# Designing a minibinder for a cyanobacterial thioredoxin

The target is thioredoxin from Cyanobacteriota.

Target sequence: MVLLVNDRTFNQEVLQSPVPVLVNFEAPWCGLCRIIHPLLLQFQAQCDGEVKLVRINADDNFKLANTYRLKSLPTLILIENGAVKQRLEGFRGRDDLNSALAEIRNSYTKFAKSYTTSEAASVRK

Starting minibinder: DEEEEEFREMYRGFKRLMRALRREGGLPEDELSALYRIYYAAFRSFFRRLGLSERAFIEFFADLLNQ

The two are predicted to dock like this:
């Protein structure tokens, strides 16, 4: 299951994390948030602990939602060493998200890194 | 049903936002107004899915703000 984080645990679980953290801002009423949940579970499993996945209920954590300037839900924010590295927002469905998740997985997992020498050449585009 | 639960959860979330804004004694900066827009869009989309008019939504949201 994906770890639920709030204002009280954010510093420990996200900012002080020894690995990059993909933060999923969601809400119970958000239909697209439910649609992408299986993809996020799969991503978490594929990263094997090299990228940490957490979820935050924006309805209960307005300070965090304001801090990261959310414009829509879901919004995913990749944080490494306490700094925002990437924002995934405004996507319409699963296909947009799948591509972005694959790029993150390839960038941060040692299994994918051992296979990505040829993919480094494709980044030229 | 799921539609009623969706509405209640949106309503609760918005009420918590408005309480937080009132406790701080003023209107939010641009970032807090972005959260306001998220809820505005969510309620508007919900009304559209139910086939309710734009006028009905505007009157609903105005009343919600006065609570």
């Amino acid at each position: 299951m994906v770890l639920l984080v709030n204002d009280r645990t954010f510093n420990q679980e996200v900012l002080q994390s020894p690995v990059p953290v993909l933060v999923n801002f969601e809400a119970p009423w958000c239909g697209l948030c439910r649609i992408i949940h299986p993809l996020l579970l799969q991503f978490q499993a594929q990263c094997d602990g090299e990228v940490k996945l957490v979820r935050i209920n924006a309805d209960d954590n307005f300070k965090l939602a304001n801090t990261y300037r959310l414009k829509s839900l879901p919004t995913l924010i990749l944080i490494e060493n306490g700094a925002v590295k990437q924002r995934l927002e405004g996507f319409r469905g699963r296909d947009d998200l799948n591509s972005a998740l694959a790029e993150i997985r390839n960038s941060y997992t040692k299994f994918a890194k051992s296979y990505t020498t040829s993919e480094a050449a494709s980044v030229r585009k | 049903d799921e539609e009623e639960e969706e509405f209640r959860e949106m309503y609760r979330g918005f009420k918590r936002l408005m309480r937080a804004l009132r406790r701080e004694g003023g209107l939010p900066e641009d970032e807090l107004s972005a959260l306001y827009r998220i809820y505005y869009a969510a309620f508007r989309s919900f009304f559209r899915r139910l086939g309710l008019s734009e006028r009905a939504f505007i009157e609903f949201f105005a009343d919600l703000l006065n609570q």

Every structure and binding effect described here is a computed prediction, and none has been measured.

## 1. Met10→Leu + Leu35→Asn

This candidate is predicted to leave binding about the same. The binder's first helix trades one hydrophobic side chain for another, and its second gains a polar amide. Neither version has a reliable placement on the target, so there are no contacts to compare. The starting design remains the running best.

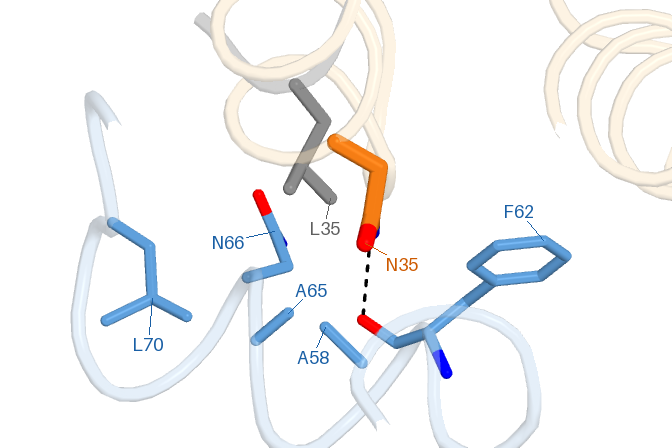
Binder swap Leu35→Asn near target Phe62, Asn66 and Leu70, with the old side chain gray, the new one orange and target residues blue. The close-ups each come from a single predicted structure, whose polar contacts are dashed; the description keeps to bonds found in a majority of the models.

## 2. Met10→Leu + Tyr11→Lys + Gly13→Ser + Leu35→Asn

Predicted binding is essentially unchanged. Beyond the previous pair, the first helix exchanges an aromatic ring for a positive charge and gains a small hydroxyl. The binder's position stays uncertain, and the swaps are dropped.

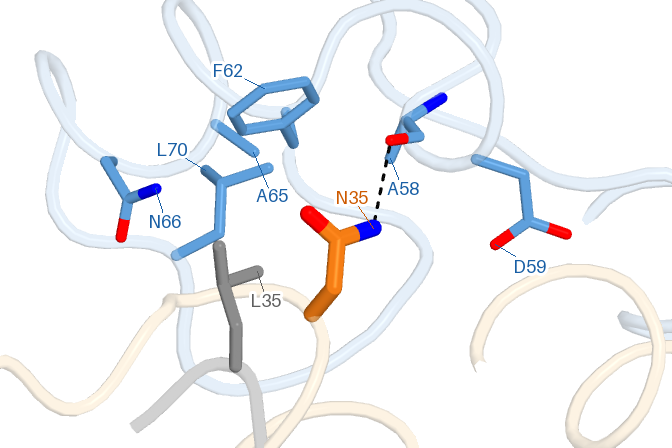
Binder swap Leu35→Asn near target Asp59, Phe62 and Asn66.

## 3. Glu9→Pro + Arg16→Tyr + Leu35→Ile + Ile38→Asp

These swaps are predicted to weaken binding. There is still no dependable interface to inspect, but proline may disrupt the binder's first helix, and aspartate puts a charge on a hydrophobic position in the second. The starting design stays.

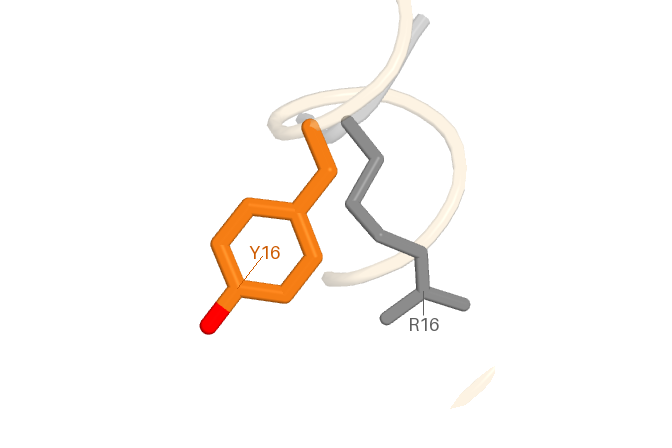
Binder swap Arg16→Tyr, with the old binder laid onto the new pose and no target residue close enough to draw.

## 4. Leu32→Ala + Ala34→Trp + Leu35→Phe

Reworking the binder's second helix this way is predicted to weaken binding. One side chain shrinks, and two become bulky aromatics. The added hydrophobic surface yields no convincing docking, and the candidate is set aside.

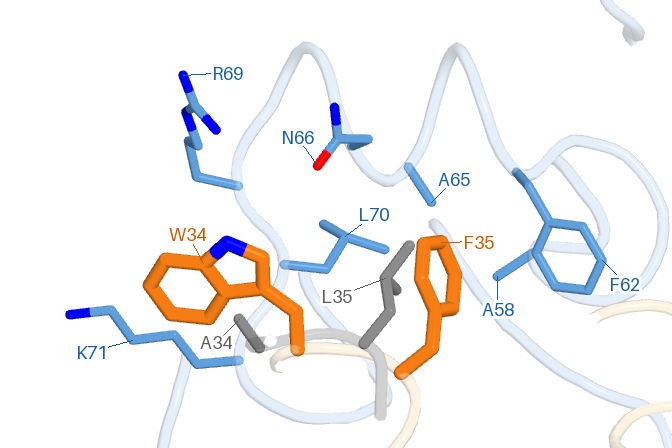
Binder swaps Ala34→Trp and Leu35→Phe near target Phe62, Asn66 and Leu70.

## 5. Arg16→Trp + Leu17→Phe + Glu31→Asp + Ala42→Thr

The prediction is weaker binding than the starting design, which is retained. The binder's first helix gains aromatic rings, while the second gets a shorter acid and a branched threonine. With placement unresolved, the loss cannot be traced to any contact.

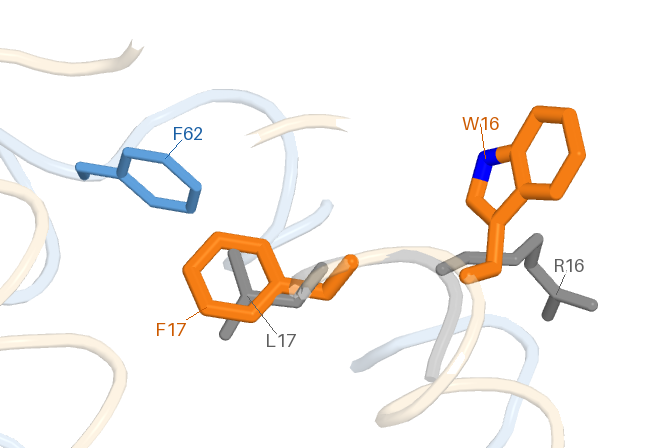
Binder swaps Arg16→Trp and Leu17→Phe near target Phe62, with the old binder laid onto the new pose.

## 6. Glu6→Ile + Ala42→Val

This pair is predicted to weaken binding and is discarded. Both new side chains branch close to the backbone, which helices generally dislike. That could affect the binder's first and second helices, though no trustworthy complex is available to support the idea.

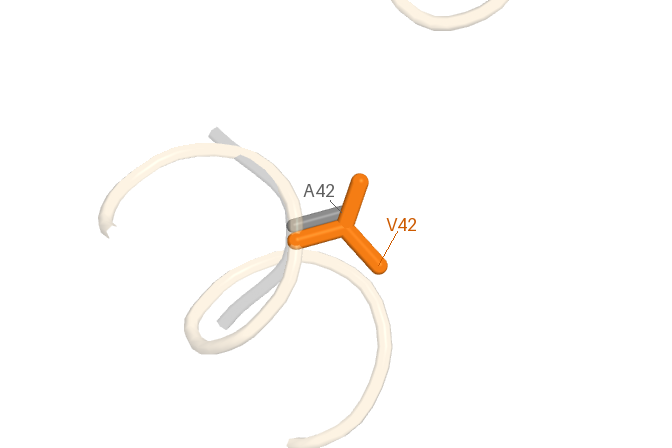
Binder swap Ala42→Val, with the old binder laid onto the new pose and no target residue close enough to draw.

## 7. Glu6→Gln + Met10→Leu + Leu35→Asn + Arg37→Leu

This candidate is predicted to strengthen binding and becomes the running best. A defined interface appears. On the binder's first helix, Leu10 rests against target Trp29, and Gln6 grazes target Trp29 and Arg34. On the second, Asn35 lies against target Phe62 and hydrogen bonds to its backbone, while Leu37 meets target Lys71.

Leu10 and Asn35 made no real difference by themselves in candidate 1, so the gain depends on adding Gln6, Leu37 or both. Leucine plausibly suits the lysine's hydrocarbon stem, whereas arginine would bring like charges together.

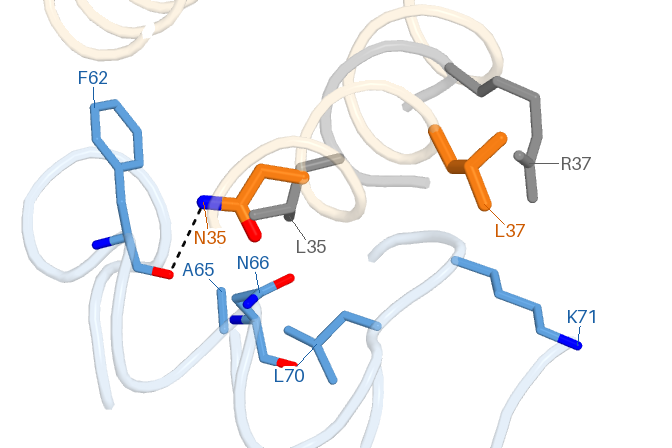
Binder swaps Leu35→Asn and Arg37→Leu near target Phe62, Asn66 and Lys71.

## 8. Glu9→Met + Gly13→Ser + Ala34→Thr + Phe46→Leu

Together, these swaps are predicted to strengthen binding, and all are carried forward. Binder Gly13 only brushed target Asp59 and Phe62, but Ser13 hydrogen bonds to Asp59. Likewise, binder Ala34 skimmed target Asn66 and Leu70, whereas Thr34 hydrogen bonds to Asn66 and touches Arg69.

Binder Met9 keeps the glutamate's contact with target Trp29, using a greasier side chain, and position 46 has no lasting target contact in either form. The small hydroxyls offer an appealing explanation, although neither is tested alone.

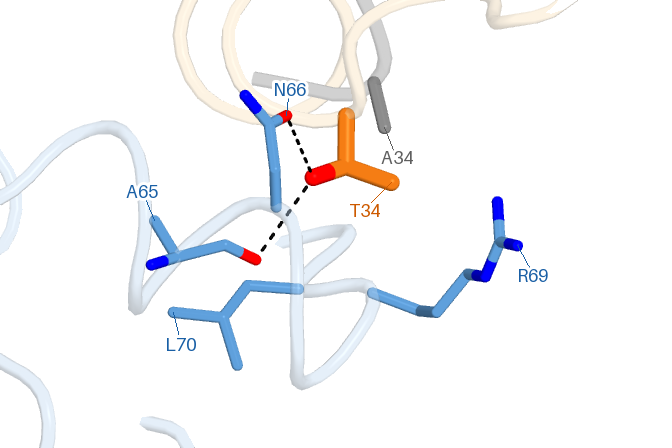
Binder swap Ala34→Thr near target Asn66, Arg69 and Leu70.

## 9. Gln6→Met + Leu10→Lys + Leu37→His + Tyr39→Ala

Binding is predicted to weaken sharply, so the running best stands. Previously, binder Gln6 hydrogen bonded to the backbone of target Trp29, Leu10 and Tyr39 lay against that tryptophan, and Leu37 met target Lys71. Tyr39 also hydrogen bonded to target Asp59.

The candidate has no reliable placement at all. Changing so much around the tryptophan, including replacing a leucine with a charge, probably removes an anchor.

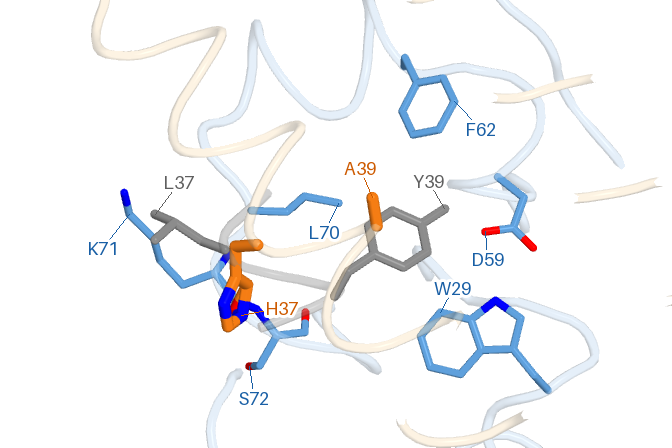
Binder swaps Leu37→His and Tyr39→Ala near target Trp29, Asp59 and Lys71.

## 10. Met9→Ala + Arg16→Ser + Leu37→Ile + Ala42→Met

This set is predicted to weaken binding greatly and is not kept. Binder Met9 and Ala42 both touched target Trp29, Arg16 formed a salt bridge with target Asp60, and Leu37 leaned on target Lys71. Now the docking is uncertain. Serine cannot replace the arginine's charge, alanine offers less surface at position 9, and methionine may crowd position 42.

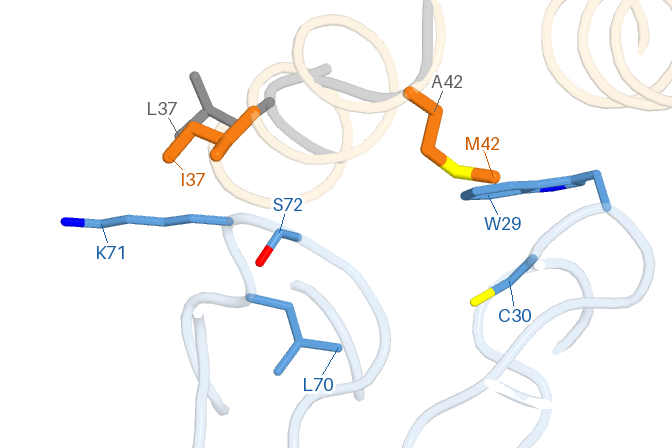
Binder swaps Ala42→Met and Leu37→Ile near target Trp29 and Lys71, with the variant laid onto the earlier design's pose.

## 11. Tyr39→Leu + Ala42→Gly + Phe57→Ala

A large weakening of binding is predicted, leaving the running best in place. Binder Tyr39 and Ala42 had flanked target Trp29, with the tyrosine also bonding to target Asp59, and the binder now lacks a settled position. Phe57, in its third helix, had no persistent target contact but may support its fold. This candidate alone cannot separate these effects.

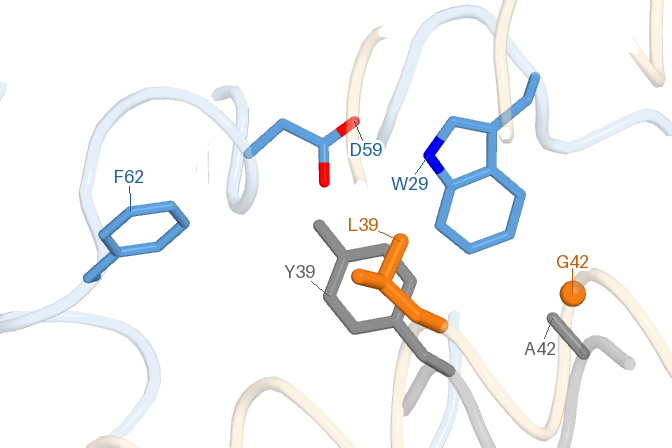
Binder swaps Tyr39→Leu and Ala42→Gly near target Trp29, Asp59 and Phe62.

## 12. Ala41→Asn + Ala42→Gly + Ile58→Asp

The combination is predicted to strengthen binding, making it the running best. Binder Ala41 had only slight contact with target Lys71 and Ser72. Asn41 reaches the backbone of Lys71 with a hydrogen bond, a natural role for an amide beside a loop.

Binder Gly42 retains just a glancing contact with target Trp29, and position 58 stays off the interface. The new bond may drive the gain, but the swaps are not tested separately.

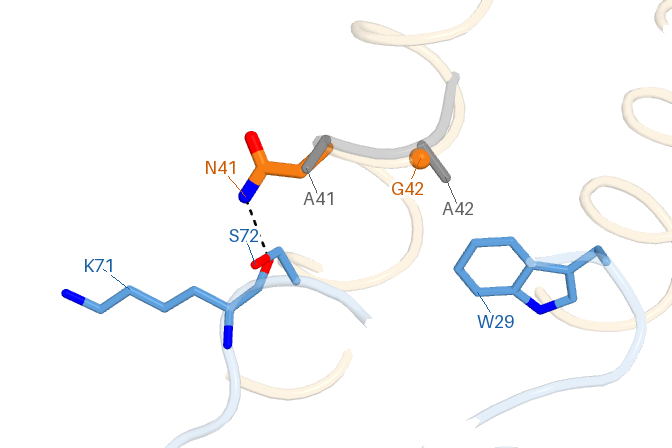
Binder swaps Ala41→Asn and Ala42→Gly near target Trp29, Lys71 and Ser72.

## 13. Glu31→Ile + Leu37→Ala + Asn41→Ser

These swaps are predicted to weaken binding and are dropped. Binder Ile31 meets target Phe62 and Asn66, where the glutamate had no regular partner, and binder Asp30 and Thr34 gain contacts with Asn66.

However, binder Ala37 hardly reaches target Lys71, and Ser41 touches target Ser72 but gives up the bond to the Lys71 backbone. Binder Gln6 and Ala20 also lose target Trp29 and Phe62, respectively. The looser hold on the Lys71 loop may outweigh the additions.

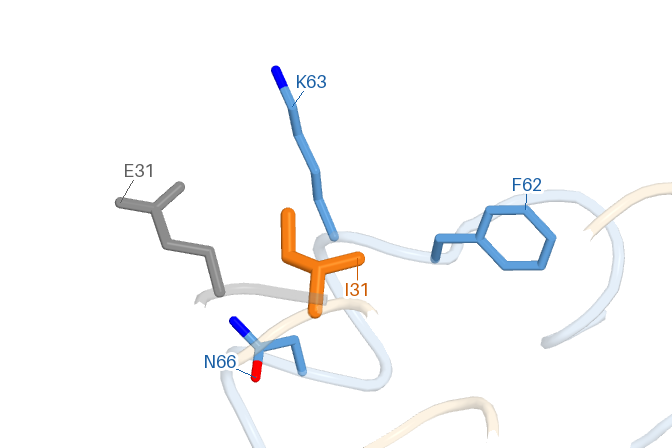
Binder swap Glu31→Ile near target Phe62, Lys63 and Asn66.

## 14. Leu17→Ala + Asn35→Leu + Ile38→Arg

This candidate is predicted to weaken binding, and the running best holds. Binder Ala17 keeps little of the leucine's contact with target Phe62. Leu35 still touches that residue but loses the asparagine's backbone bonds to target Phe62 and Asn66.

Binder Ile38 had nestled among target Trp29, Leu70, Lys71 and Leu73. Arg38 hydrogen bonds to the Leu70 and Lys71 backbone but abandons Trp29 and Leu73, suggesting that a compact hydrophobic group fits better. Binder Asp30 gains a salt bridge to target Arg69, while Arg16 loses its bridge to target Asp60, and Ala20 and Tyr39 lose packing contacts.

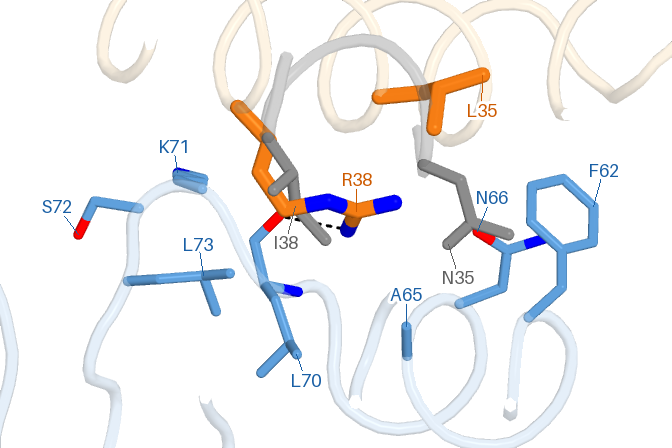
Binder swaps Ile38→Arg and Asn35→Leu near target Phe62, Asn66, Leu70, Lys71 and Leu73.

## 15. Glu31→Asn + Gly42→Phe

The pair is predicted to weaken binding severely and is discarded. Binder Glu31 had no stable target contact, and Gly42 just skimmed target Trp29. With the swaps, the complex is no longer well defined. A phenyl ring may simply not fit there, consistent with the earlier losses involving threonine, valine and methionine at position 42, though each came with other swaps.

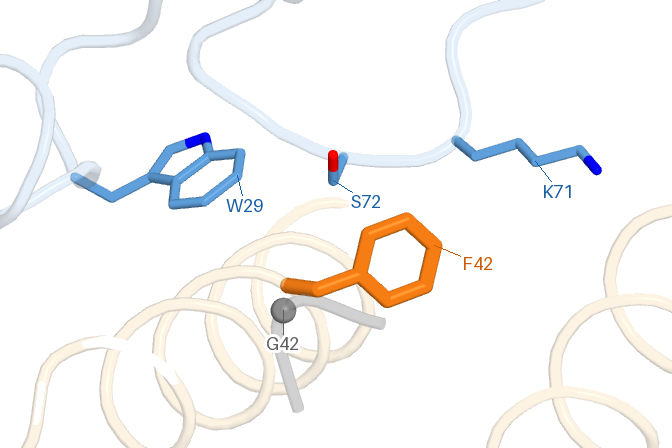
Binder swap Gly42→Phe near target Trp29, Lys71 and Ser72.

## 16. Leu10→Met + Leu37→Glu

Much weaker binding is predicted, so both leucines stay. Binder Met10 still touches target Trp29, and Glu37 still touches target Lys71, though without forming a salt bridge. The only contact lost is between binder Gln6 and target Trp29. These small differences do not explain so large a drop.

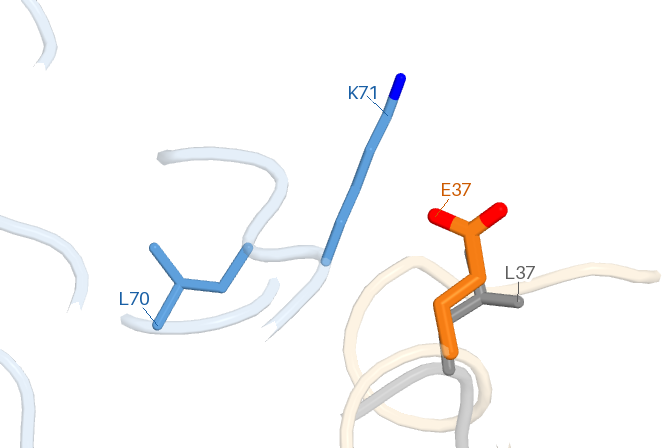
Binder swap Leu37→Glu near target Leu70 and Lys71.

## 17. Tyr39→Leu + Leu65→Val

This pair is predicted to strengthen binding and joins the running best. Binder Leu39 preserves the contact with target Trp29 while giving up the tyrosine's hydrogen bond to target Asp59. Position 65, in the third helix, remains off the interface. Elsewhere, binder Glu2 gains a salt bridge to target Arg34, and binder Asp30 touches and hydrogen bonds to target Asn66.

Hydrophobic contact appears sufficient at position 39. Since this design carries both Leu39 and Gly42, Phe57→Ala becomes the likeliest suspect in candidate 11, although the surrounding sequence differs.

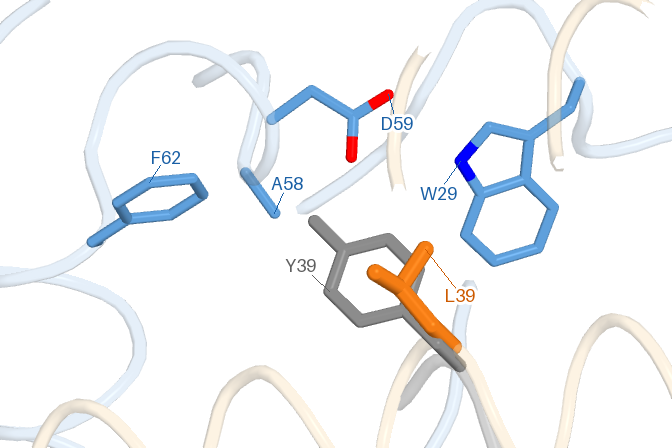
Binder swap Tyr39→Leu near target Trp29, Asp59 and Phe62.

## 18. Leu32→Phe + Leu50→Val

These swaps are predicted to strengthen binding and are kept. Both sit in the binder's second helix, and neither position contacts the target consistently before or after. Binder Leu27, in a loop, now settles against target Phe62. Altered packing within the binder might be responsible, but the link is only an inference.

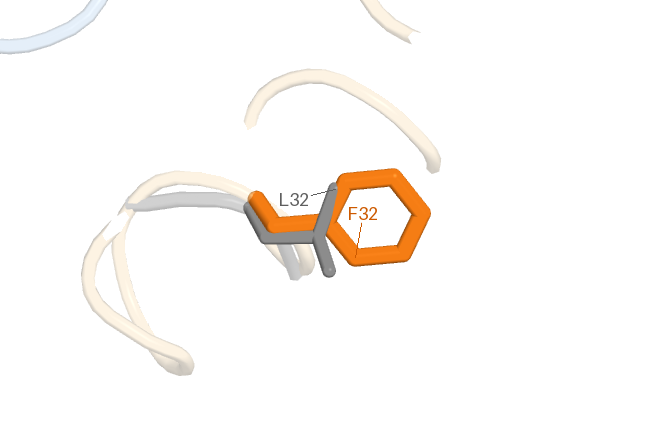
Binder swap Leu32→Phe, with no target residue close enough to draw.

## What this target wants from a binder

Candidate 18 is the best design overall, combining the swaps from candidates 7, 8, 12, 17 and 18. It is predicted to bind far more strongly than the start, with a confidently modelled interface.

Final minibinder: DEEEEQFRMLYRSFKRLMRALRREGGLPEDEFSTNYLILYNGFRSLFRRVGLSERAFDEFFADLVNQ

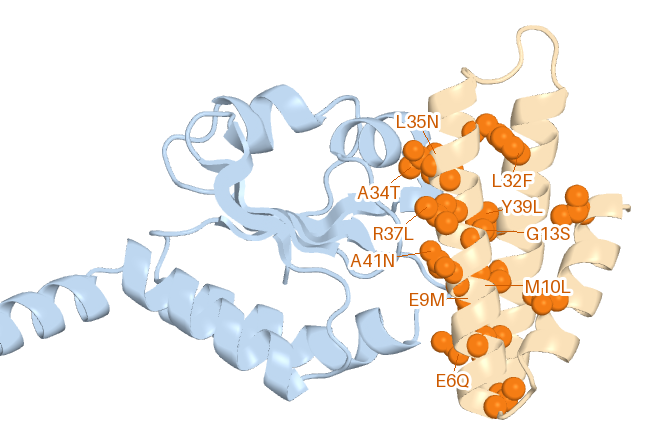
The whole final complex, with the target pale blue, the binder pale orange and side chains that differ from the start as orange spheres.

The predictions favor hydrophobic cover for the target's two aromatic anchors. Binder Met9, Leu10, Ile38 and Leu39 surround target Trp29, with Ile38 also reaching target Leu70, Lys71 and Leu73. Binder Leu17 and Leu27 cover target Phe62, and Leu37 lies along target Lys71.

Around these, the predictions favor short polar side chains. Binder Asn35 and Asn41 bond to the backbone of target Phe62 and Lys71, respectively. Binder Ser13 pairs with target Asp59, and Asp30 and Thr34 with target Asn66. Among the longer charged residues, binder Glu31 lies across target Phe62, Lys63 and Asn66, while binder Glu2 and Arg16 form salt bridges to target Arg34 and Asp60.

The predictions disfavor bulk at binder position 42, charges at 10, 37 or 38, and shrinking Leu17, Leu37 or possibly Phe57 to alanine. Because swaps always came in groups, these preferences are inferred from patterns across candidates.